# Recognizing a helical surface on a ferritin Dps family protein

An exposed hydrophobic patch bordered by charges poses a double problem: a binder must cover the nonpolar side chains while leaving the charged ones with water or a suitable partner. The site studied here, on a ferritin Dps family protein from Bacteroidota, set tryptophan, methionine and phenylalanine among lysine, arginine and glutamate.

Target sequence: MNSQQDLNTKMNCLLATYQVHYQNLRAIHWNIKGNNFFELHLKYEELYTRTQVIIDDLAERILTLGITPLHRFEDYLKNSALKENATIHDGKEGMTYILSAQETILKLEREILTESADLGDEGTNGMMSDLVREKEKTNWMFAAWLGK

Starting minibinder, 69 residues: GSLSAAEKEAKMEEMLAELERLKAEGDPDYFEKWKAWHKKYMKENGLLDQFTKEDRAKFAMQAWDIDRQ

In silico complex, binder last:
């Protein structure tokens, strides 16, 4: 039986995780080189642009739950399930990071999906359901691109 | 493979057109429905071993382009 406090803490961990992911995506967008440059440069931008929207939606949901969203870079690094990347120039390495990062994010989103359902928090549950569905779709595409 | 480049392109266009059609129907499960349809289409048309890794990467990017709308 999960408490509202545990859910609230996980929501801020998810926010922090998305913030680190957002910066990691921008970094690979900046540094992409090689044969796939034109297509991946655009696709990485689409991903971090979408991530920015998700971050804002999460922060607003956190406020709706009556808690303060984390806002300090120090707190993002401390609470994130993802770590900052080393510099990546290669398109396959960048896409491999994205697939791995989305699995890490999915793990946390699925935990929140279950816990919000247990607490009757339909708003959080619905948001997590949408985010999970979106990432499962894009992971299928990213895995296909990598030849998996 | 036995398919020509033009035949591969035509088959990919058919599969992408079905994705676009299912997405336009507005069912939130359109992509899972498309994946099931796509798997069946590939089997029924003898396509499971016709596409290279390069073909599949191109197809994935095109599917992503359709879906990002």
């Amino acid at each position: 039986m999960n408490s509202q406090q545990d859910l609230n803490t996980k929501m801020n961990c998810l926010l922090a995780t998305y913030q680190v992911h957002y910066q990691n995506l921008r970094a690979i967008h900046w540094n992409i080189k090689g044969n796939n440059f034109f297509e991946l440069h655009l696709k990485y931008e689409e991903l971090y642009t979408r991530t920015q929207v998700i971050i804002d939606d999460l922060a607003e949901r956190i406020l709706t739950l009556g808690i303060t969203p984390l806002h300090r870079f120090e707190d993002y690094l401390k609470n994130s399930a993802l770590k900052e990347n080393a510099t990546i120039h290669d398109g396959k390495e960048g896409m491999t990071y994205i697939l791995s990062a989305q699995e890490t994010i999915l793990k946390l989103e699925r935990e929140i999906l279950t816990e919000s359902a247990d607490l009757g928090d339909e708003g959080t549950n619905g948001m997590m359901s949408d985010l999970v569905r979106e990432k499962e779709k894009t992971n299928w595409m990213f895995a296909a691109w990598l030849g998996k | 493979g036995s398919l020509s480049a033009a035949e591969k392109e035509a088959k990919m266009e058919e599969m992408l057109a079905e994705l676009e059609r299912l997405k336009a129907e507005g069912d939130p499960d359109y992509f899972e429905k498309w994946k099931a349809w796509h798997k069946k289409y590939m089997k029924e048309n003898g396509l499971l071993d016709q596409f290279t890794k390069e073909d599949r990467a191109k197809f994935a990017m095109q599917a992503w382009d359709i879906d990002r709308q």

The binder's second and third helices initially covered target Trp140, Met141, Ala144 and Trp145, with salt bridges around the edge. Nothing was measured in a laboratory; every structure and outcome was a computer prediction. Each mutant was made from the running best binder and compared with it.

## 1. Lys39Glu and Ala63Met

The first mutant combined Lys39Glu with Ala63Met. Binder Lys39 had no lasting contact with the target, and Ala63 only grazed target Met141. The pair outperformed the starting design in silico and was carried forward.

Met63 lay against target Trp140 and Met141, while the new glutamate found no partner. Binder Pro28 gained contact with target Arg133, and binder His38 lost contact with Trp140. Fuller coverage of the hydrophobic patch was the likely benefit, although neither substitution was tested alone.

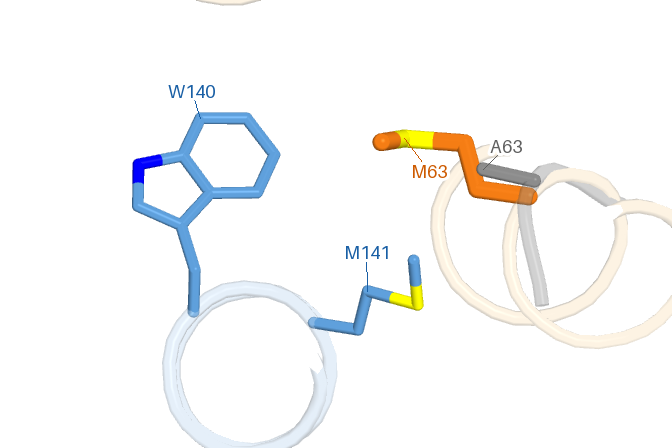
Ala63Met beside target Trp140 and Met141, with the old side chain in gray, the new one in orange and target residues in blue. Throughout, dashed lines are the polar contacts of just the one model drawn; the description keeps to bonds found in a majority of the models.

## 2. Phe31Ile and Met61Gln

Phe31Ile replaced a ring resting on target Lys137, Trp140 and Met141, and Met61Gln altered a side chain lying against target Glu39, Lys43 and Trp145. Predicted affinity decreased sharply, and both were discarded.

The model could no longer place the binder reliably. A branched isoleucine may have covered the patch less well than a flat ring, but the glutamine could also have contributed.

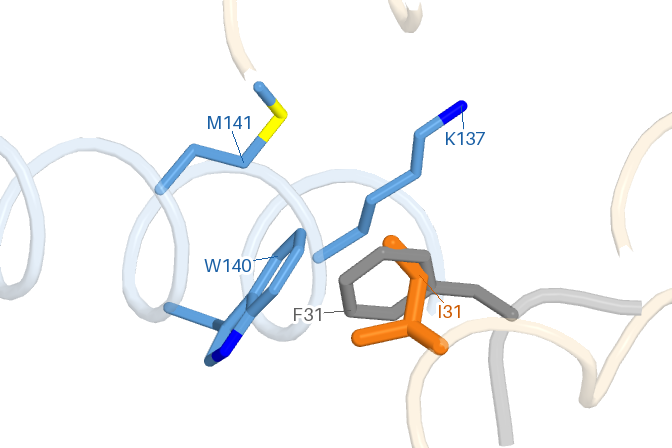
Phe31Ile with target Lys137, Trp140 and Met141.

## 3. Lys53Gly

Lys53Gly removed a third-helix side chain that touched Gly147, near the end of the target chain. The mutant was a poorer predicted binder and was set aside.

Glycine made no persistent contact. Losing the positive charge may have mattered, as may glycine's tendency to loosen a helix.

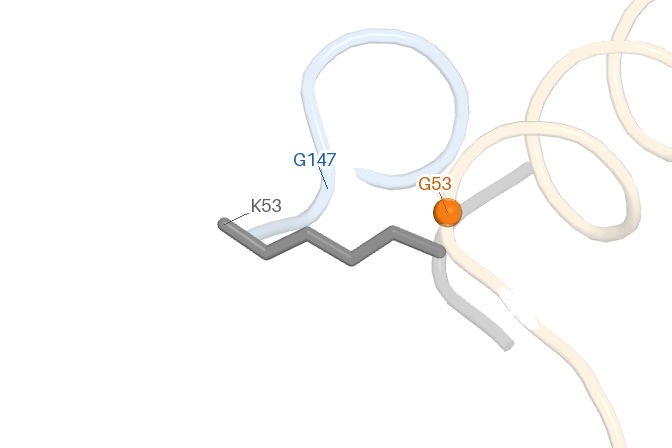
Lys53Gly with target Gly147.

## 4. Tyr30Glu

In the binder's second helix, Tyr30Glu put an acid in place of a tyrosine hydrogen-bonded to target Lys137. It underperformed in silico, so tyrosine stayed.

Glu30 formed a salt bridge with Lys137. Meanwhile, target Met141 lost its contact with binder Phe31 and gained one with binder Ala60. An ion pair competing with water perhaps could not make up for the lost ring and altered packing.

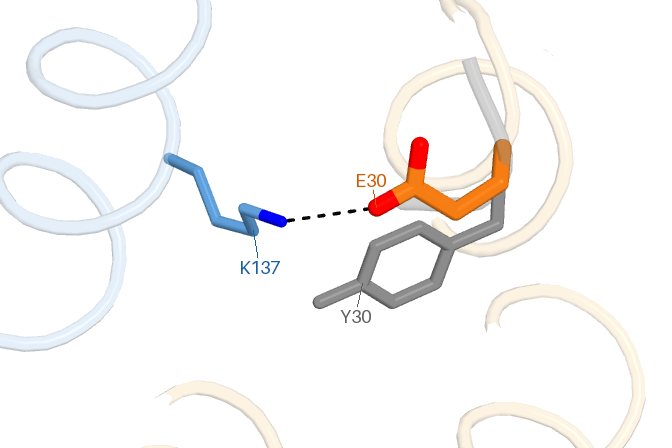
Tyr30Glu with target Lys137.

## 5. Met61Arg

Met61Arg introduced a positive charge into the third helix, where methionine touched target Glu39, Lys43 and Trp145. Predicted affinity increased, and this mutant became the running best.

Arg61 lay along target Glu39 and formed a salt bridge with it, giving up methionine's other contacts. Binder His38 returned to target Trp140, and binder Arg56 hydrogen-bonded to the backbone of target Gly147. Binder Asp65 lost its salt bridge to target Lys43, while binder Trp64 and Asp67 lost packing against target Leu47 and Lys137, respectively. Charge pairing with Glu39 probably helped, though the wider adjustment may have shared in the gain.

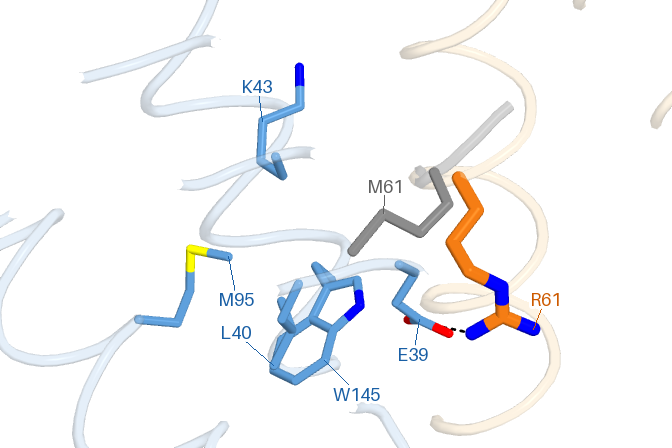
Met61Arg among target Glu39, Leu40, Lys43, Met95 and Trp145.

## 6. Asp67Val

Binder Asp67 formed a salt bridge with target Lys137 and touched Met141; Asp67Val made this position nonpolar. The substitution was predicted to be very harmful and was not kept.

No dependable arrangement of the complex emerged. Valine could not pair with the lysine and is also a poor helix former, either of which might have outweighed any hydrophobic benefit.

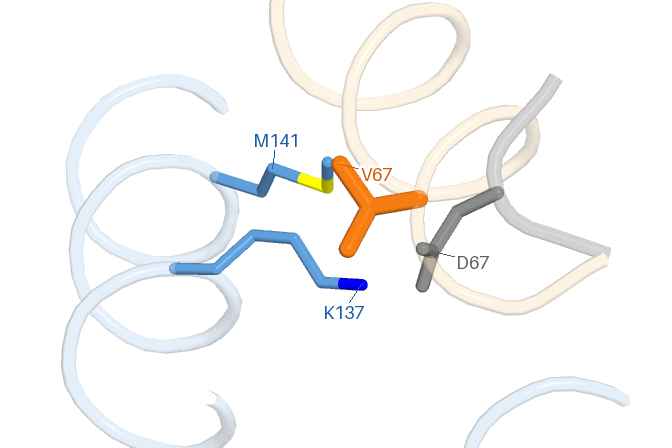
Asp67Val laid onto the earlier design's pose, with target Lys137 and Met141.

## 7. Arg56Asn

Arg56Asn shortened a third-helix side chain that rested on target Gly147 and hydrogen-bonded to its backbone. By the model, the mutant was less likely to bind, and the running best stood.

Asn56 only brushed target Ala144, Trp145 and Gly147. The likely cost was giving up a hydrogen bond to the target backbone without making another.

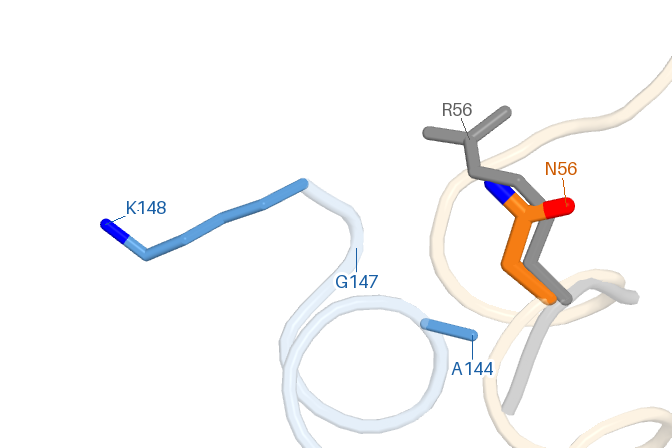
Arg56Asn with target Ala144, Gly147 and Lys148.

## 8. Trp34Phe

Trp34Phe placed a smaller aromatic ring where the binder's second helix met target Trp140. The result was a better predicted binder, which became the running best.

Phe34 touched the same tryptophan, so the contacts did not explain the gain. The compact ring may simply have fitted more comfortably.

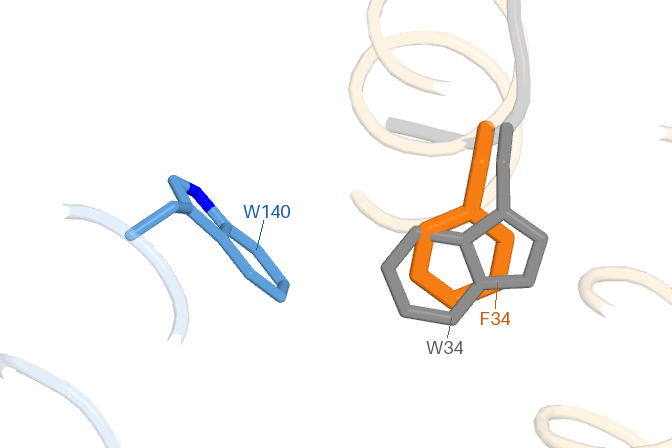
Trp34Phe with target Trp140.

## 9. Lys53Glu

Lys53Glu reversed the charge of the binder residue lying against target Gly147. Predicted affinity decreased steeply, and lysine was retained.

Glu53 still touched Gly147 and added a salt bridge to target Lys92, while binder Asp67 regained packing against target Lys137. These contacts did not account for the loss. Together with the glycine mutant, the result suggested a preference for positive charge here, perhaps because the target's terminal carboxylate was nearby.

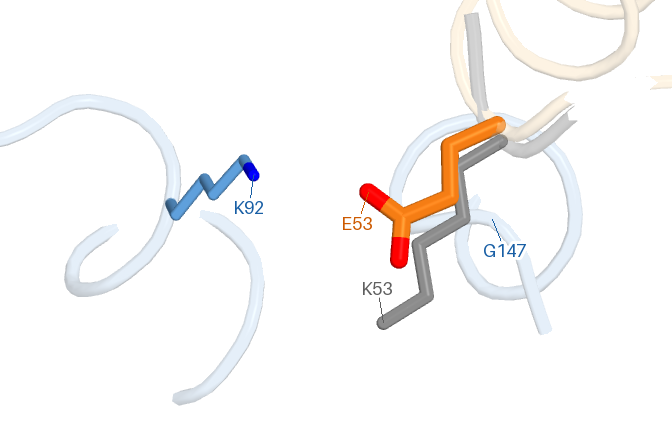
Lys53Glu with target Lys92 and Gly147.

## 10. Ala24Gly, Leu48Asp and Arg56Ser

Ala24Gly, in the first helix, and Leu48Asp, in a loop, changed binder residues with no stable target contact. Arg56Ser replaced the arginine bonded to the backbone of target Gly147. Together they were predicted to be helpful, and all three were carried forward.

Ser56 hydrogen-bonded to the backbone of target Ala144. Unlike asparagine, it thus kept a link to the target's main chain, which may have suited this edge of the site. Its contribution could not be separated from indirect effects of the other two substitutions.

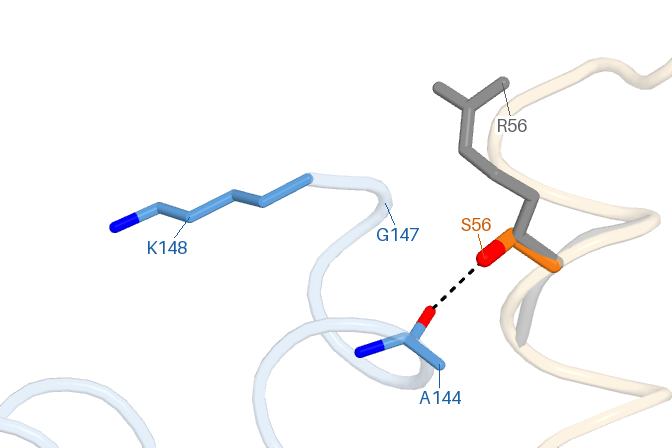
Arg56Ser with target Ala144, Gly147 and Lys148.

## 11. Glu32Asp, Ala60Arg and Arg61Glu

Glu32Asp shortened an acid near target Glu136, Ala60Arg enlarged a residue seated against target Ala144 and Trp145, and Arg61Glu reversed the charge paired with target Glu39. This mutant underperformed badly in silico and was dropped.

The binder's position became uncertain. Arginine at position 60 could have crowded a close approach between helices, and glutamate at 61 could have repelled target Glu39, but neither effect was isolated.

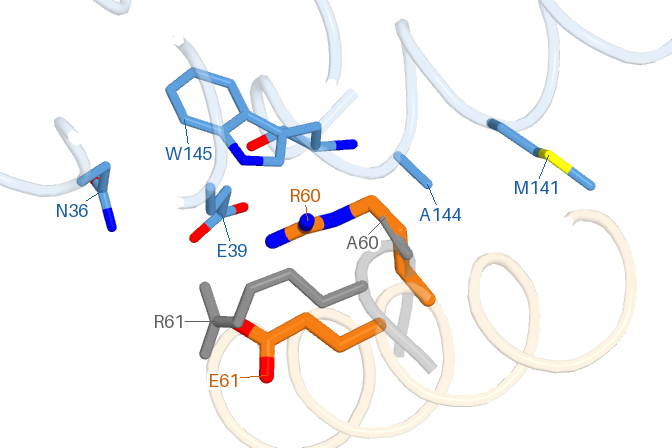
Ala60Arg and Arg61Glu with target Asn36, Glu39, Met141, Ala144 and Trp145.

## 12. Trp64Tyr

Binder Trp64 nestled among target Lys43, Met95, Met141, Phe142 and Trp145, and Trp64Tyr exchanged its indole for a phenol. The model judged the mutant far less likely to bind, so tryptophan remained.

No trustworthy complex was predicted. Tyrosine was probably too small to fill the same space, and its hydroxyl may have been poorly suited to the largely nonpolar surroundings.

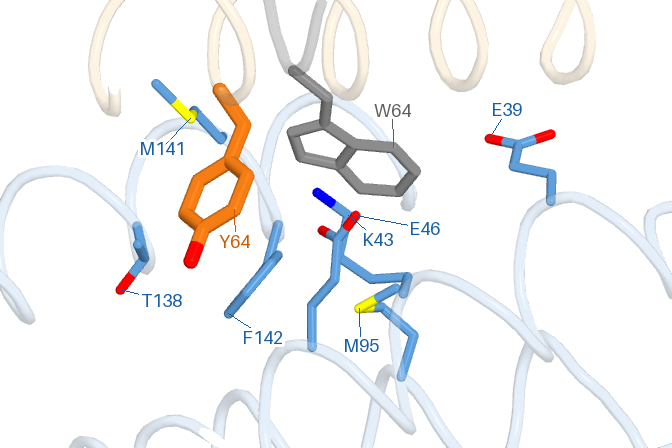
Trp64Tyr among target Glu39, Lys43, Glu46, Met95, Thr138, Met141 and Phe142.

## 13. Ala57Ser, Phe59Tyr and Arg61His

Ala57Ser and Phe59Tyr added hydroxyl groups to binder residues touching target Trp145 and Trp140, respectively, while Arg61His replaced the partner of target Glu39. The combination was a much poorer predicted binder and was rejected.

The model offered no clear binding geometry. Histidine, shorter and mostly neutral, probably could not sustain the salt bridge, and burying the hydroxyls may have been costly. Any of the three could have been responsible.

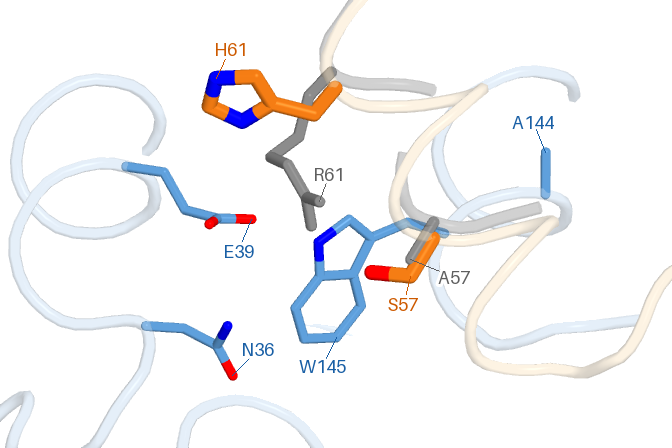
Ala57Ser and Arg61His with target Asn36, Glu39, Ala144 and Trp145.

## 14. Ala60Pro

Ala60Pro placed proline within the third helix, where alanine met target Ala144 and Trp145. A large decrease in predicted affinity followed, and alanine was kept.

The binder could not be positioned with confidence. Proline lacks the amide hydrogen needed for helical hydrogen bonding, so it likely distorted a helix that carried much of the interface.

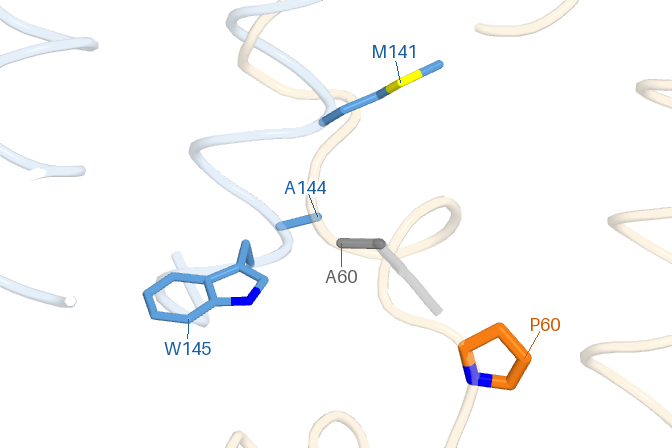
Ala60Pro laid onto the earlier design's pose, with target Met141, Ala144 and Trp145.

## 15. Phe34Arg

Phe34Arg exchanged the binder ring lying on target Trp140 for a flexible, positively charged side chain. It was predicted to be severely harmful, leaving the running best unchanged.

No reliable interface remained to inspect. Although arginine can stack on tryptophan, the cost of burying its charge probably dominated at a position that had accepted both tryptophan and phenylalanine.

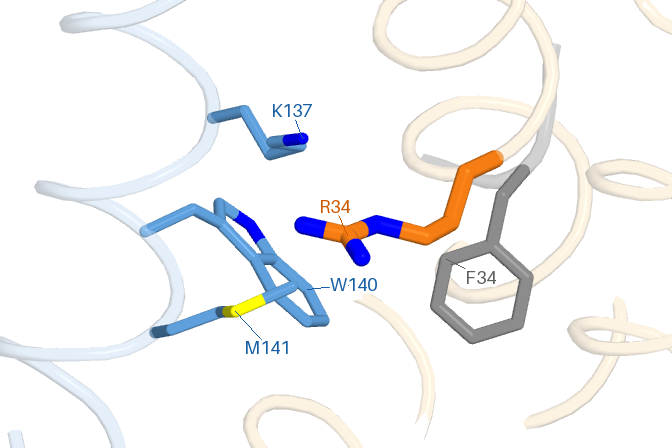
Phe34Arg laid onto the earlier design's pose, with target Lys137, Trp140 and Met141.

## 16. Glu32Asp

Glu32Asp, this time alone, shortened the binder acid close to target Glu136. It was predicted to be harmless but brought no clear gain, and was not adopted.

Asp32 remained near the same negative charge, so any repulsion presumably persisted. This pointed to the substitutions at positions 60 and 61 as the likelier source of the loss in mutant 11.

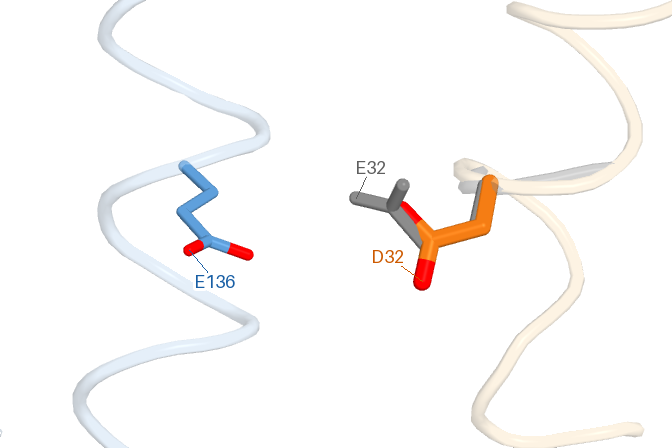
Glu32Asp with target Glu136.

## What the target wants from a binder

The best design overall was mutant 10, which carried Ala24Gly, Trp34Phe, Lys39Glu, Leu48Asp, Arg56Ser, Met61Arg and Ala63Met. It far outperformed the starting design in silico, and its interface was predicted with confidence.

Final sequence: GSLSAAEKEAKMEEMLAELERLKGEGDPDYFEKFKAWHEKYMKENGLDDQFTKEDSAKFARQMWDIDRQ

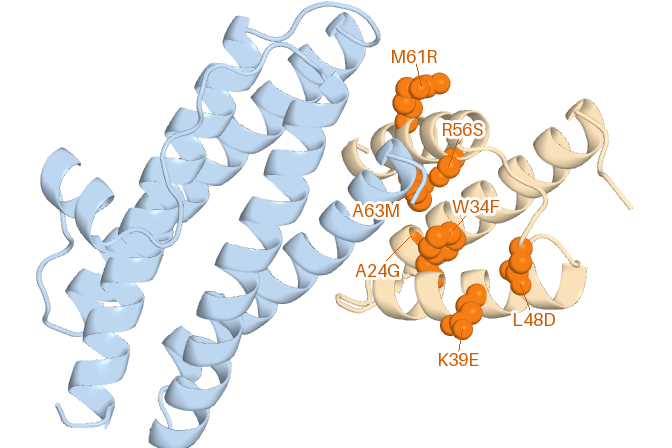
The whole final complex, with the target in pale blue, the binder in pale orange and side chains that differ from the start as orange spheres.

The predictions favored a closely fitted hydrophobic center. Binder Phe31, Phe34, Phe59 and Met63 covered the patch formed by target Trp140 and Met141, the small Ala57 and Ala60 sat against target Trp145, and binder Trp64 reached toward target Met95 and Phe142. The preferred ring depended on position: phenylalanine over tryptophan at 34, but tryptophan over tyrosine at 64.

Around that center, the predictions favored arginine at binder position 61 for target Glu39, aspartate at 67 and tyrosine at 30 for target Lys137, lysine at 53 beside target Gly147, and probably a side chain at 56 able to hydrogen-bond to the target backbone. They argued against proline at 60, arginine at 34 and valine at 67 and, less certainly because the substitutions came in groups, against bulk at 60, an acid at 61 or loss of the ring at 31. They also disfavored glutamate at 30 and 53, even though each formed a new salt bridge.